Our target is the bacterial CRP-like protein Clp.

Target sequence: MASSHARHPNNLLASLPAAYLAELGTALEWVPMRLGQILYEPGQRLSHAYFPSSAVVSLHCVTSSGASAETAGVGHEGVVGVPLFLGGETTCSSAMVHTGGHGWRLDRHRLLQEFARGGVFRNSLLRYTQALIVQLVQTAACYRHHSIEQQLSAWLMATFDRMPAEDVVMTQELLGSLLGVRRESVTQAAGKLHGMGYISYRRGHISVLDPAGLRANACECYGVMRREMLRLAPGVPATPGQSSGRMAD

Starting minibinder: MDILDMLASMVVDLAMGVGQTQEEKLEMLAFAADRMKEQGGFSDEDAEEFAQYFLKKLKEREAQ

A model of the two together, with the target as the first chain:
Amino acid sequence: MASSHARHPNNLLASLPAAYLAELGTALEWVPMRLGQILYEPGQRLSHAYFPSSAVVSLHCVTSSGASAETAGVGHEGVVGVPLFLGGETTCSSAMVHTGGHGWRLDRHRLLQEFARGGVFRNSLLRYTQALIVQLVQTAACYRHHSIEQQLSAWLMATFDRMPAEDVVMTQELLGSLLGVRRESVTQAAGKLHGMGYISYRRGHISVLDPAGLRANACECYGVMRREMLRLAPGVPATPGQSSGRMAD
Amino acid sequence: MDILDMLASMVVDLAMGVGQTQEEKLEMLAFAADRMKEQGGFSDEDAEEFAQYFLKKLKEREAQ
Repeated sequence: MASSHARHPNNLLASLPAAYLAELGTALEWVPMRLGQILYEPGQRLSHAYFPSSAVVSLHCVTSSGASAETAGVGHEGVVGVPLFLGGETTCSSAMVHTGGHGWRLDRHRLLQEFARGGVFRNSLLRYTQALIVQLVQTAACYRHHSIEQQLSAWLMATFDRMPAEDVVMTQELLGSLLGVRRESVTQAAGKLHGMGYISYRRGHISVLDPAGLRANACECYGVMRREMLRLAPGVPATPGQSSGRMAD
Repeated sequence: MDILDMLASMVVDLAMGVGQTQEEKLEMLAFAADRMKEQGGFSDEDAEEFAQYFLKKLKEREAQ
């Protein structure tokens, strides 16, 4: 049987004072976030922000030529929809759920109202935004400077940090799309990681067999992004056994 | 794929916030450019090209 259905906390929300979260909670909706679900597309007005619990969301930038790749991932450590409170009403990017699960959503009117009030919620959102920019920059650097094997290793480490589940349900076609490479390149890179004993990849399921080895095979990008996320989000840990800095600096 | 163009698009999304002054938008550009050079292994020329993409996209978005 799957877990007791306990809701994994969203670290950004859980870092809020209990009284504040209790009042905000009256407006938060617990919703399914299904594999392949598009939360927003370029040019669309953002109607909600999402605070994942167990789902993991991929942010994509689509160029005028139609090329795309994941520029950032968002799980229980963060929020989907930063352009809503910082970028106005529309965005040049899309958000797609790549690992199904659940999360909370908050409609744009209430989010903007809470953001305008200032205080701890606004500060937490702004600190997360800084961490997101670091992730965007580091991902661009990784694509430019590192091999597909390094990129896949870092991606897997970051993804497993964002999930309560023990394996990722992911086709090689989708993973290729997320990394911005052909499926054959993913197959080759995954095969090498499998041959090294770092992962098992069968029938669309990826399990990490040797986390230390996989981490050592990743480029420095995973560590840079993880360190900044922890520094800028001093709330509760993103996953069990992880720690964050002090609350609210 | 032009990675600098892609990055500029994503950061401009974050700079279009309601009520942000031009100084605040330029601070976001500077923050991203500093990270590109300090942690991303990008050259000064890369950061300048990113800044050019950023400013062009920002101007286009503000005209809409």

Every structure and binding outcome here is a computed prediction, and none comes from an experiment.

We begin with p.Arg35Gln, in the binder's second helix. On this prediction, the mutation would make binding much stronger. Arginine lies against target Val134 and Val137 and forms a salt bridge with Glu228, but it also sits near the target's like-charged Arg231. Glutamine keeps the valine contacts and hydrogen-bonds to target Gln138, while binder Gln39 picks up target Val224. Relief from repulsion, along with the new contacts, probably outweighs the lost salt bridge. This mutant becomes our baseline.

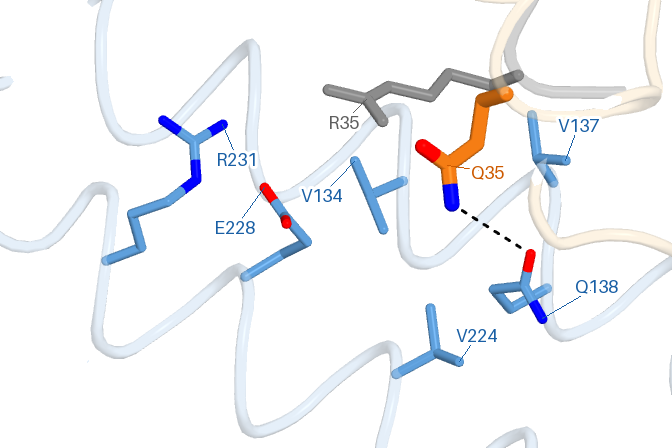
Here is p.Arg35Gln, with the old side chain gray, the new one orange, and target residues including Gln138, Glu228 and Arg231 blue. These views use one predicted model apiece and draw its polar contacts as dashes; the text goes by what most predictions agree on, which may be fewer bonds.

Now take p.Met10Val + p.Leu14Phe, in the first helix. Put simply, the pair is predicted to make the binder stick far less tightly. Met10 touches target Cys61, Thr71, Ser93 and Leu136, and the shorter valine loses Thr71 and Ser93. Phe14 keeps leucine's contacts and adds target Thr129, Leu132 and Leu136, while binder Ile3 loses target Arg144. Extra contacts at one position don't guarantee a better design, though we can't apportion the blame here.

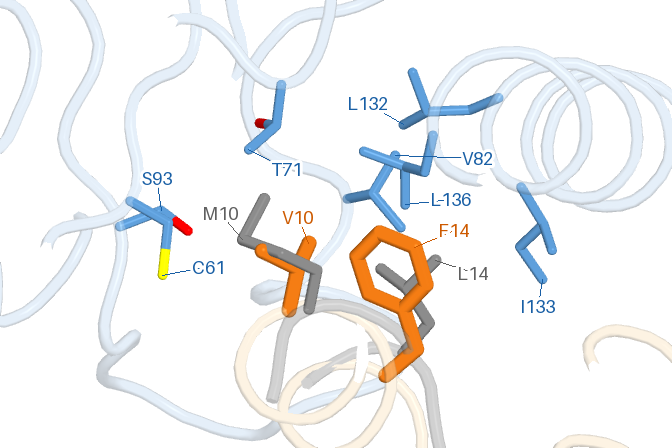
We see p.Met10Val + p.Leu14Phe among target residues including Cys61, Thr71, Ser93, Leu132 and Leu136.

Carrying p.Met16Phe + p.Ala32Ser, the binder is expected to bind far worse than the baseline. In the first helix, Met16 makes a backbone hydrogen bond with target Leu86 and rests against Gly87. With phenylalanine, the backbone bonding shifts along that target loop to Gly87 and Gly88. Position 32, in the second helix, only grazes target Ile133 and Val137 either way. These contacts don't readily explain so large a loss.

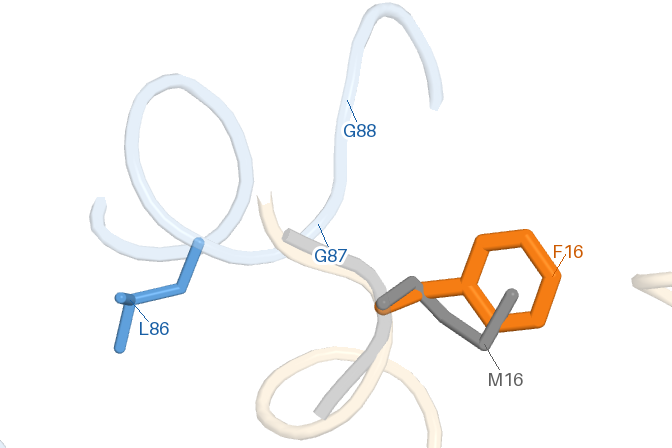
This is p.Met16Phe beside target Leu86, Gly87 and Gly88.

Back in the second helix, we have p.Gln35Glu, and predicted affinity is reduced. Glutamate still touches target Val134 and Val137, but the hydrogen bond to Gln138 disappears. Since glutamate and glutamine have nearly the same shape, the likely cause is exchanging a neutral hydrogen-bond donor for a charge beside hydrophobic residues. We keep glutamine.

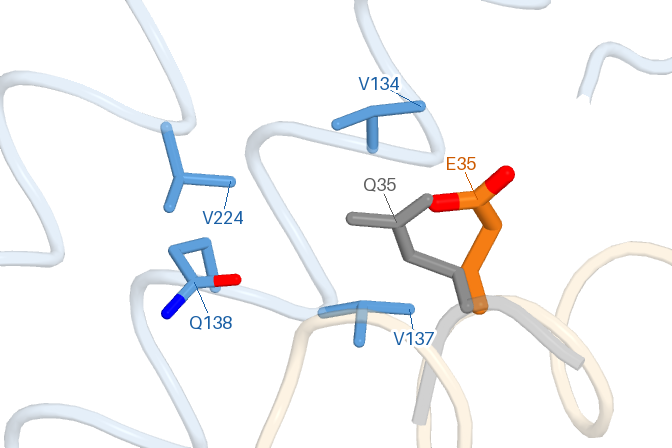
Target Val134, Val137, Gln138 and Val224 are drawn around p.Gln35Glu.

Next is p.Phe42Glu, in the loop after the second helix. As modelled, it would make binding much weaker. The phenylalanine ring lies against target Ala140, Ala141 and Arg144, and with glutamate the binder can't be placed reliably at all. You might expect an acid to suit that arginine, but the patch seems to need nonpolar cover.

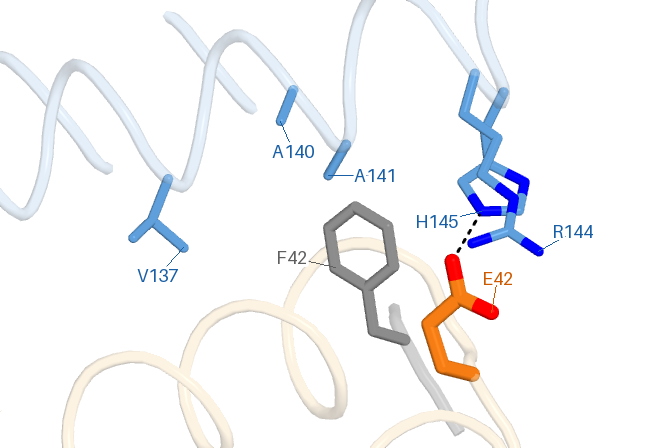
Here p.Phe42Glu appears with target residues including Ala140, Ala141 and Arg144.

With p.Leu4Phe + p.Leu14Val, both in the first helix, the binder is predicted to hold on far less tightly. Leu4 only brushes target Arg144, whereas Leu14 nestles against target Val82, Pro83 and Ile133. The mutant gives no trustworthy arrangement, so we have no new contacts to read. Shortening a well-packed leucine is a plausible cause, but the added ring could matter too.

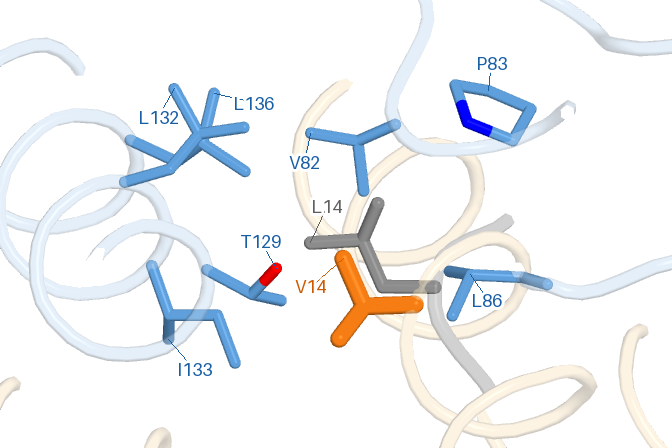
This view shows p.Leu14Val with target residues including Val82, Pro83 and Ile133.

Carrying p.Ile3Met, near the start of the first helix, the binder is computed to bind much worse than the baseline. Isoleucine touches target Ala140, Tyr143 and Arg144, and methionine lets go of Arg144. Farther along, binder Leu14 gains target Leu132, but binder Met16 loses its backbone bond to target Leu86. Both side chains are hydrophobic, which suggests that isoleucine's branched shape matters.

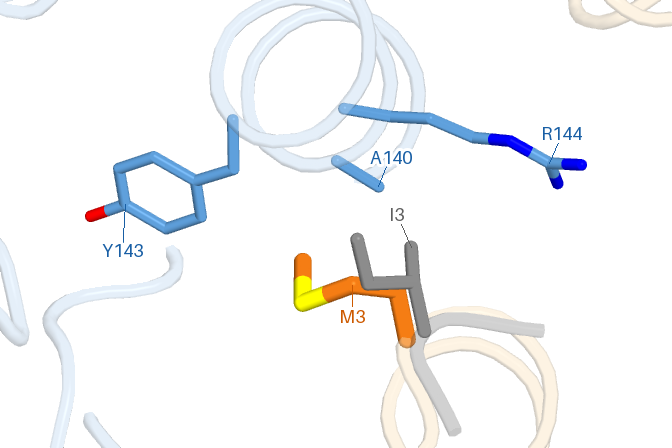
We see p.Ile3Met next to target Ala140, Tyr143 and Arg144.

Over in the third helix, p.Asp46Ser leaves predicted affinity sharply reduced. Aspartate forms a salt bridge with target Arg144. Serine has no charge to offer, and the binder's placement becomes uncertain. Because this mutation comes alone, we can reasonably infer that the charge pair helps anchor the complex.

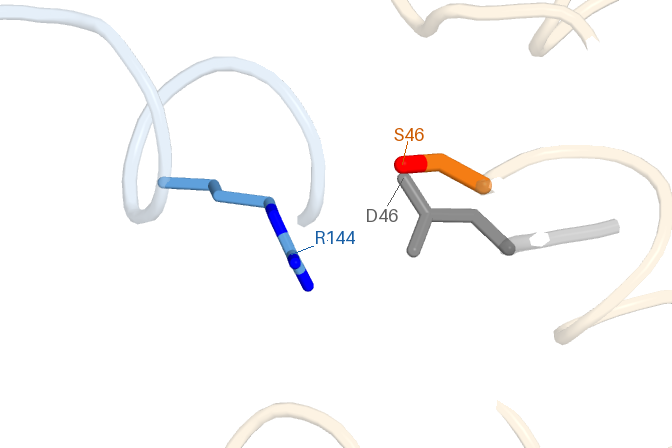
Here is p.Asp46Ser with target Arg144.

Consider p.Glu38Lys + p.Gln39Asn, toward the end of the second helix. On this prediction, the pair would make binding stronger. Position 38 has no lasting target contact before or after, and Asn39 keeps glutamine's backbone hydrogen bond to target Gln138 and its contact with Val224.

The contacts change elsewhere. Binder Leu14 trades target Ile133 for Thr129 and Leu132, and binder Val18 gains target Phe85. Meanwhile, binder Met1 loses target Thr63, and binder Met16 loses its backbone bond to target Leu86. The binder may be settling a little differently, but we can't credit either mutation individually. Both join Gln35 in the new baseline.

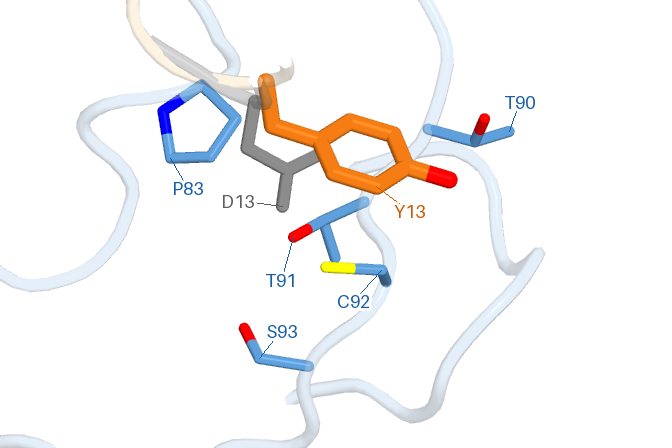
The pair p.Glu38Lys + p.Gln39Asn is shown with target Gln138 and Val224.

On that baseline comes p.Met10Glu. Put simply, it makes the modelled binder stick much less tightly. Glutamate hydrogen-bonds to target Thr71 and still touches Leu136, but gives up Cys61 and Ser93. Among other shifts along the first helix, binder Val18 leaves target Phe85 and Phe115 for Leu86 and Gly87. The new bond probably can't repay the cost of putting a charge where methionine fits.

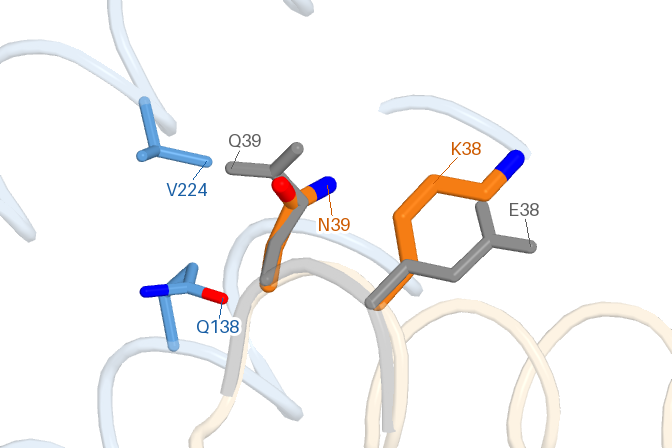
Here p.Met10Glu sits among target residues including Cys61, Thr71, Ser93 and Leu136.

Carrying p.Met10Val + p.Gln20Ile, the binder is predicted to bind far worse than the baseline. Valine again falls short of target Thr71 and Ser93. In the loop after the first helix, Ile20 keeps target Leu86 and adds Phe115, but sacrifices glutamine's hydrogen bond to target Arg122. Binder Val18 also loses target Phe85 and Phe115. Suspicion of Val10 grows, although neither mutant containing it tests it alone.

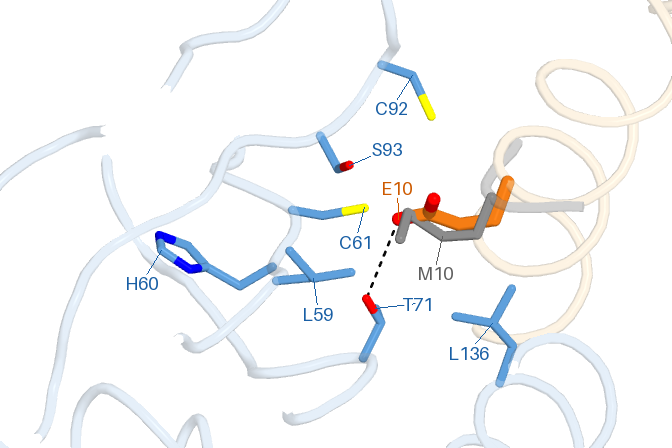
This is p.Met10Val with target residues including Cys61, Thr71, Ser93 and Leu136.

After p.Thr21Ser + p.Asn39Asp, computed affinity is reduced. Loop position 21 makes no consistent contact with the target in either form. Asp39 preserves the backbone bond to target Gln138 and the contact with Val224, and even adds a salt bridge to target Arg227. The contacts don't explain the decline, so be wary of judging a design by a new salt bridge.

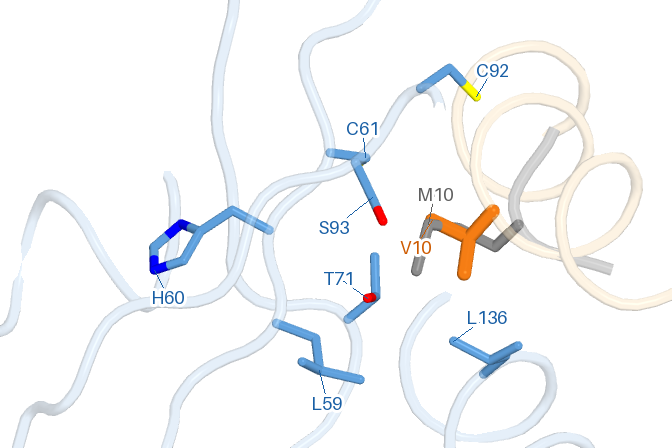
Target Gln138, Val224 and Arg227 accompany p.Asn39Asp.

We return to the first helix for p.Ile3Asn, which by this calculation would make binding much weaker. Where isoleucine fits against target Ala140, Tyr143 and Arg144, asparagine only skims Ala140 and Arg144. Binder Val18 also comes away from target Phe85, Phe115 and Leu126. Taken with the methionine result, this suggests that position 3 needs both nonpolar character and a particular shape.

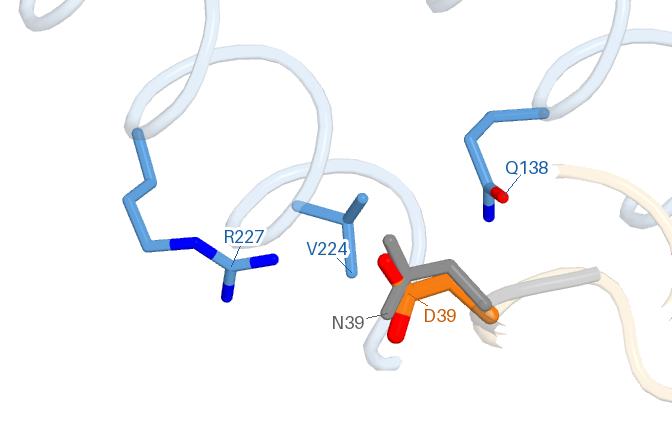
We see p.Ile3Asn beside target Ala140, Tyr143 and Arg144.

What about p.Gly17Asn + p.Asn39Tyr? This mutant is expected to stick far less tightly. In the first helix, Gly17 makes a backbone hydrogen bond with target Leu86, whereas asparagine merely leans against that residue. Tyr39 keeps target Val224 but loses the backbone bond to Gln138, and binder Val18 loses target Phe85, Phe115 and Thr129. Added bulk at either position may prevent the close approach that those bonds need.

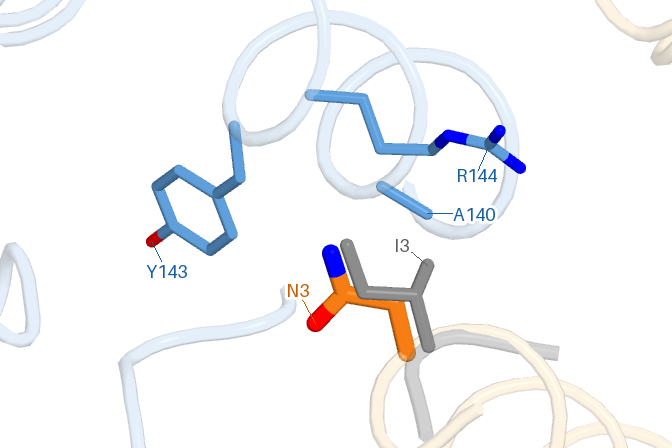
Here is p.Gly17Asn with target residues including Phe85, Leu86 and Gly87.

With p.Ser9Ala + p.Gln20Arg, the modelled binder binds much worse than the baseline. Ser9, in the first helix, rests on target Cys92, which alanine hardly reaches. Arg20 loses glutamine's hydrogen bond to target Arg122 and has only glancing contact with Leu86 and Leu126. Binder Met16 regains its backbone bond to target Leu86, but binder Val18 leaves target Phe85, Phe115 and Leu126. Repulsion between the arginines is plausible, though this pair doesn't isolate it.

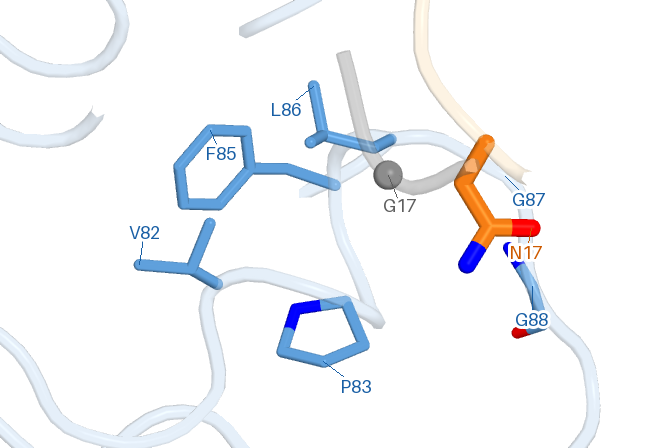
This view shows p.Gln20Arg with target Leu86, Arg122 and Leu126.

Following p.Met10Asn + p.Met16Gln, both in the first helix, predicted affinity is lower. Asn10 retains target Thr71 and Leu136 but loses Cys61 and Ser93. Met16 scarcely meets target Leu86 in this baseline, while Gln16 bonds to it through the backbone and touches Gly87. Binder Val18 again loses target Phe85, Phe115 and Leu126. The lost packing may outweigh the gains, but the mutations' separate effects are unknown.

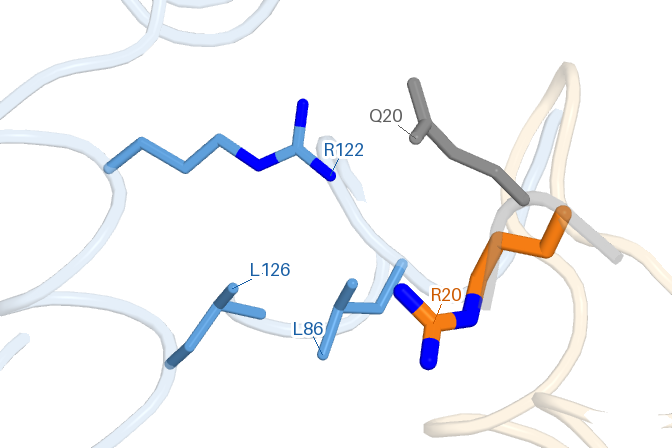
Target residues including Cys61, Thr71, Ser93 and Leu136 are drawn with p.Met10Asn.

Now take p.Asp13Glu + p.Phe42Leu. On this prediction, they would make binding much weaker. In the first helix, Asp13 sits against target Thr91 and Cys92, hydrogen-bonding to the threonine and to the cysteine's backbone. Binder Phe42 covers target Ala140, Ala141 and Arg144. The mutant has no dependable bound structure. Both mutations preserve chemical class, so length or shape probably matters at one or both positions.

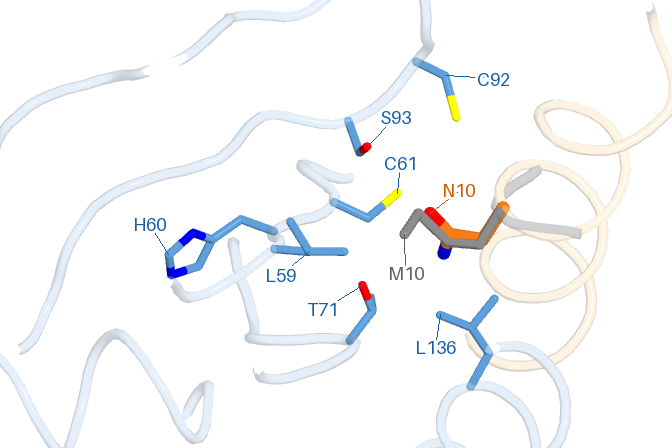
Here p.Asp13Glu appears with target residues including Thr90, Thr91 and Cys92.

One mutant belongs earlier in this sequence, directly after p.Asp46Ser, when the baseline carries only p.Arg35Gln. That is p.Asp13Tyr + p.Gln35Tyr, and it is predicted to stick far less tightly than that baseline. It replaces Asp13, which hydrogen-bonds to target Thr91 and Cys92, and Gln35, which bonds to target Gln138. No reliable placement emerges, and either bulky ring could be responsible.

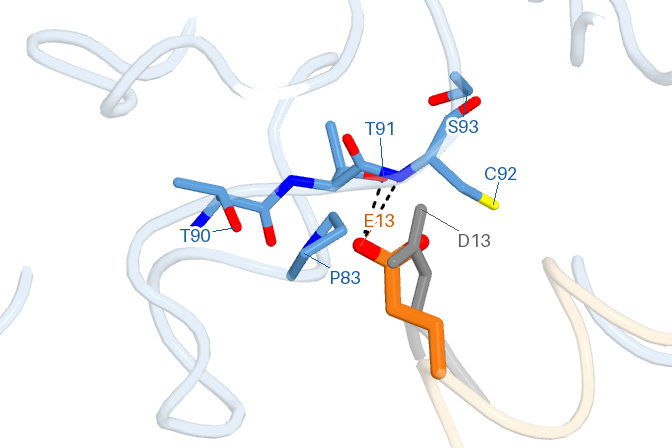
For comparison at position 13, this shows p.Asp13Glu with target Thr91 and Cys92.

The best design overall carries p.Arg35Gln + p.Glu38Lys + p.Gln39Asn. It is predicted to bind far better than the starting binder, and its interface is modelled with confidence.

Final sequence: MDILDMLASMVVDLAMGVGQTQEEKLEMLAFAADQMKKNGGFSDEDAEEFAQYFLKKLKEREAQ

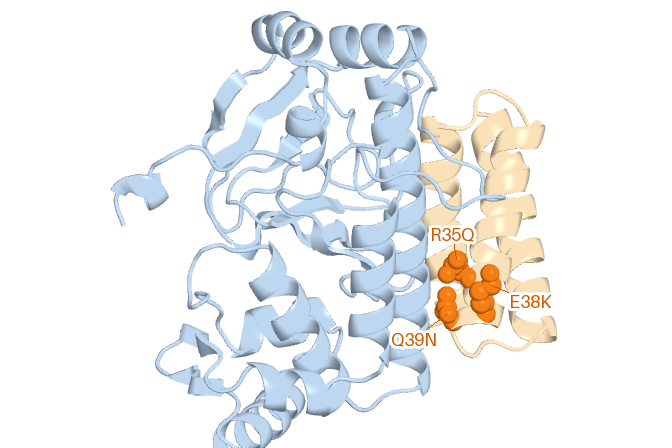
The whole final complex shows the target in pale blue and the binder in pale orange, with the changed side chains as orange spheres.

So what does Clp want from a binder? The predictions favor closely fitted hydrophobic side chains: Ile3 and Phe42 around target Ala140 and Arg144, Met10 reaching target Cys61, Thr71 and Ser93, and probably Leu14 and Val18 near target Val82 and Phe85. They favor an acid at binder position 46, facing target Arg144, and neutral glutamine over arginine or glutamate at position 35. Binder Lys38 and Asn39 are favored as a pair. The hydrogen bonds from binder Asp13, Gly17 and Gln20 also look worth keeping, though that evidence comes from paired mutations. What the predictions discourage is putting charged or polar groups in place of the hydrophobic anchors, adding bulk where the backbone bonds to the target, and assuming that a chemically similar side chain will fit just as well.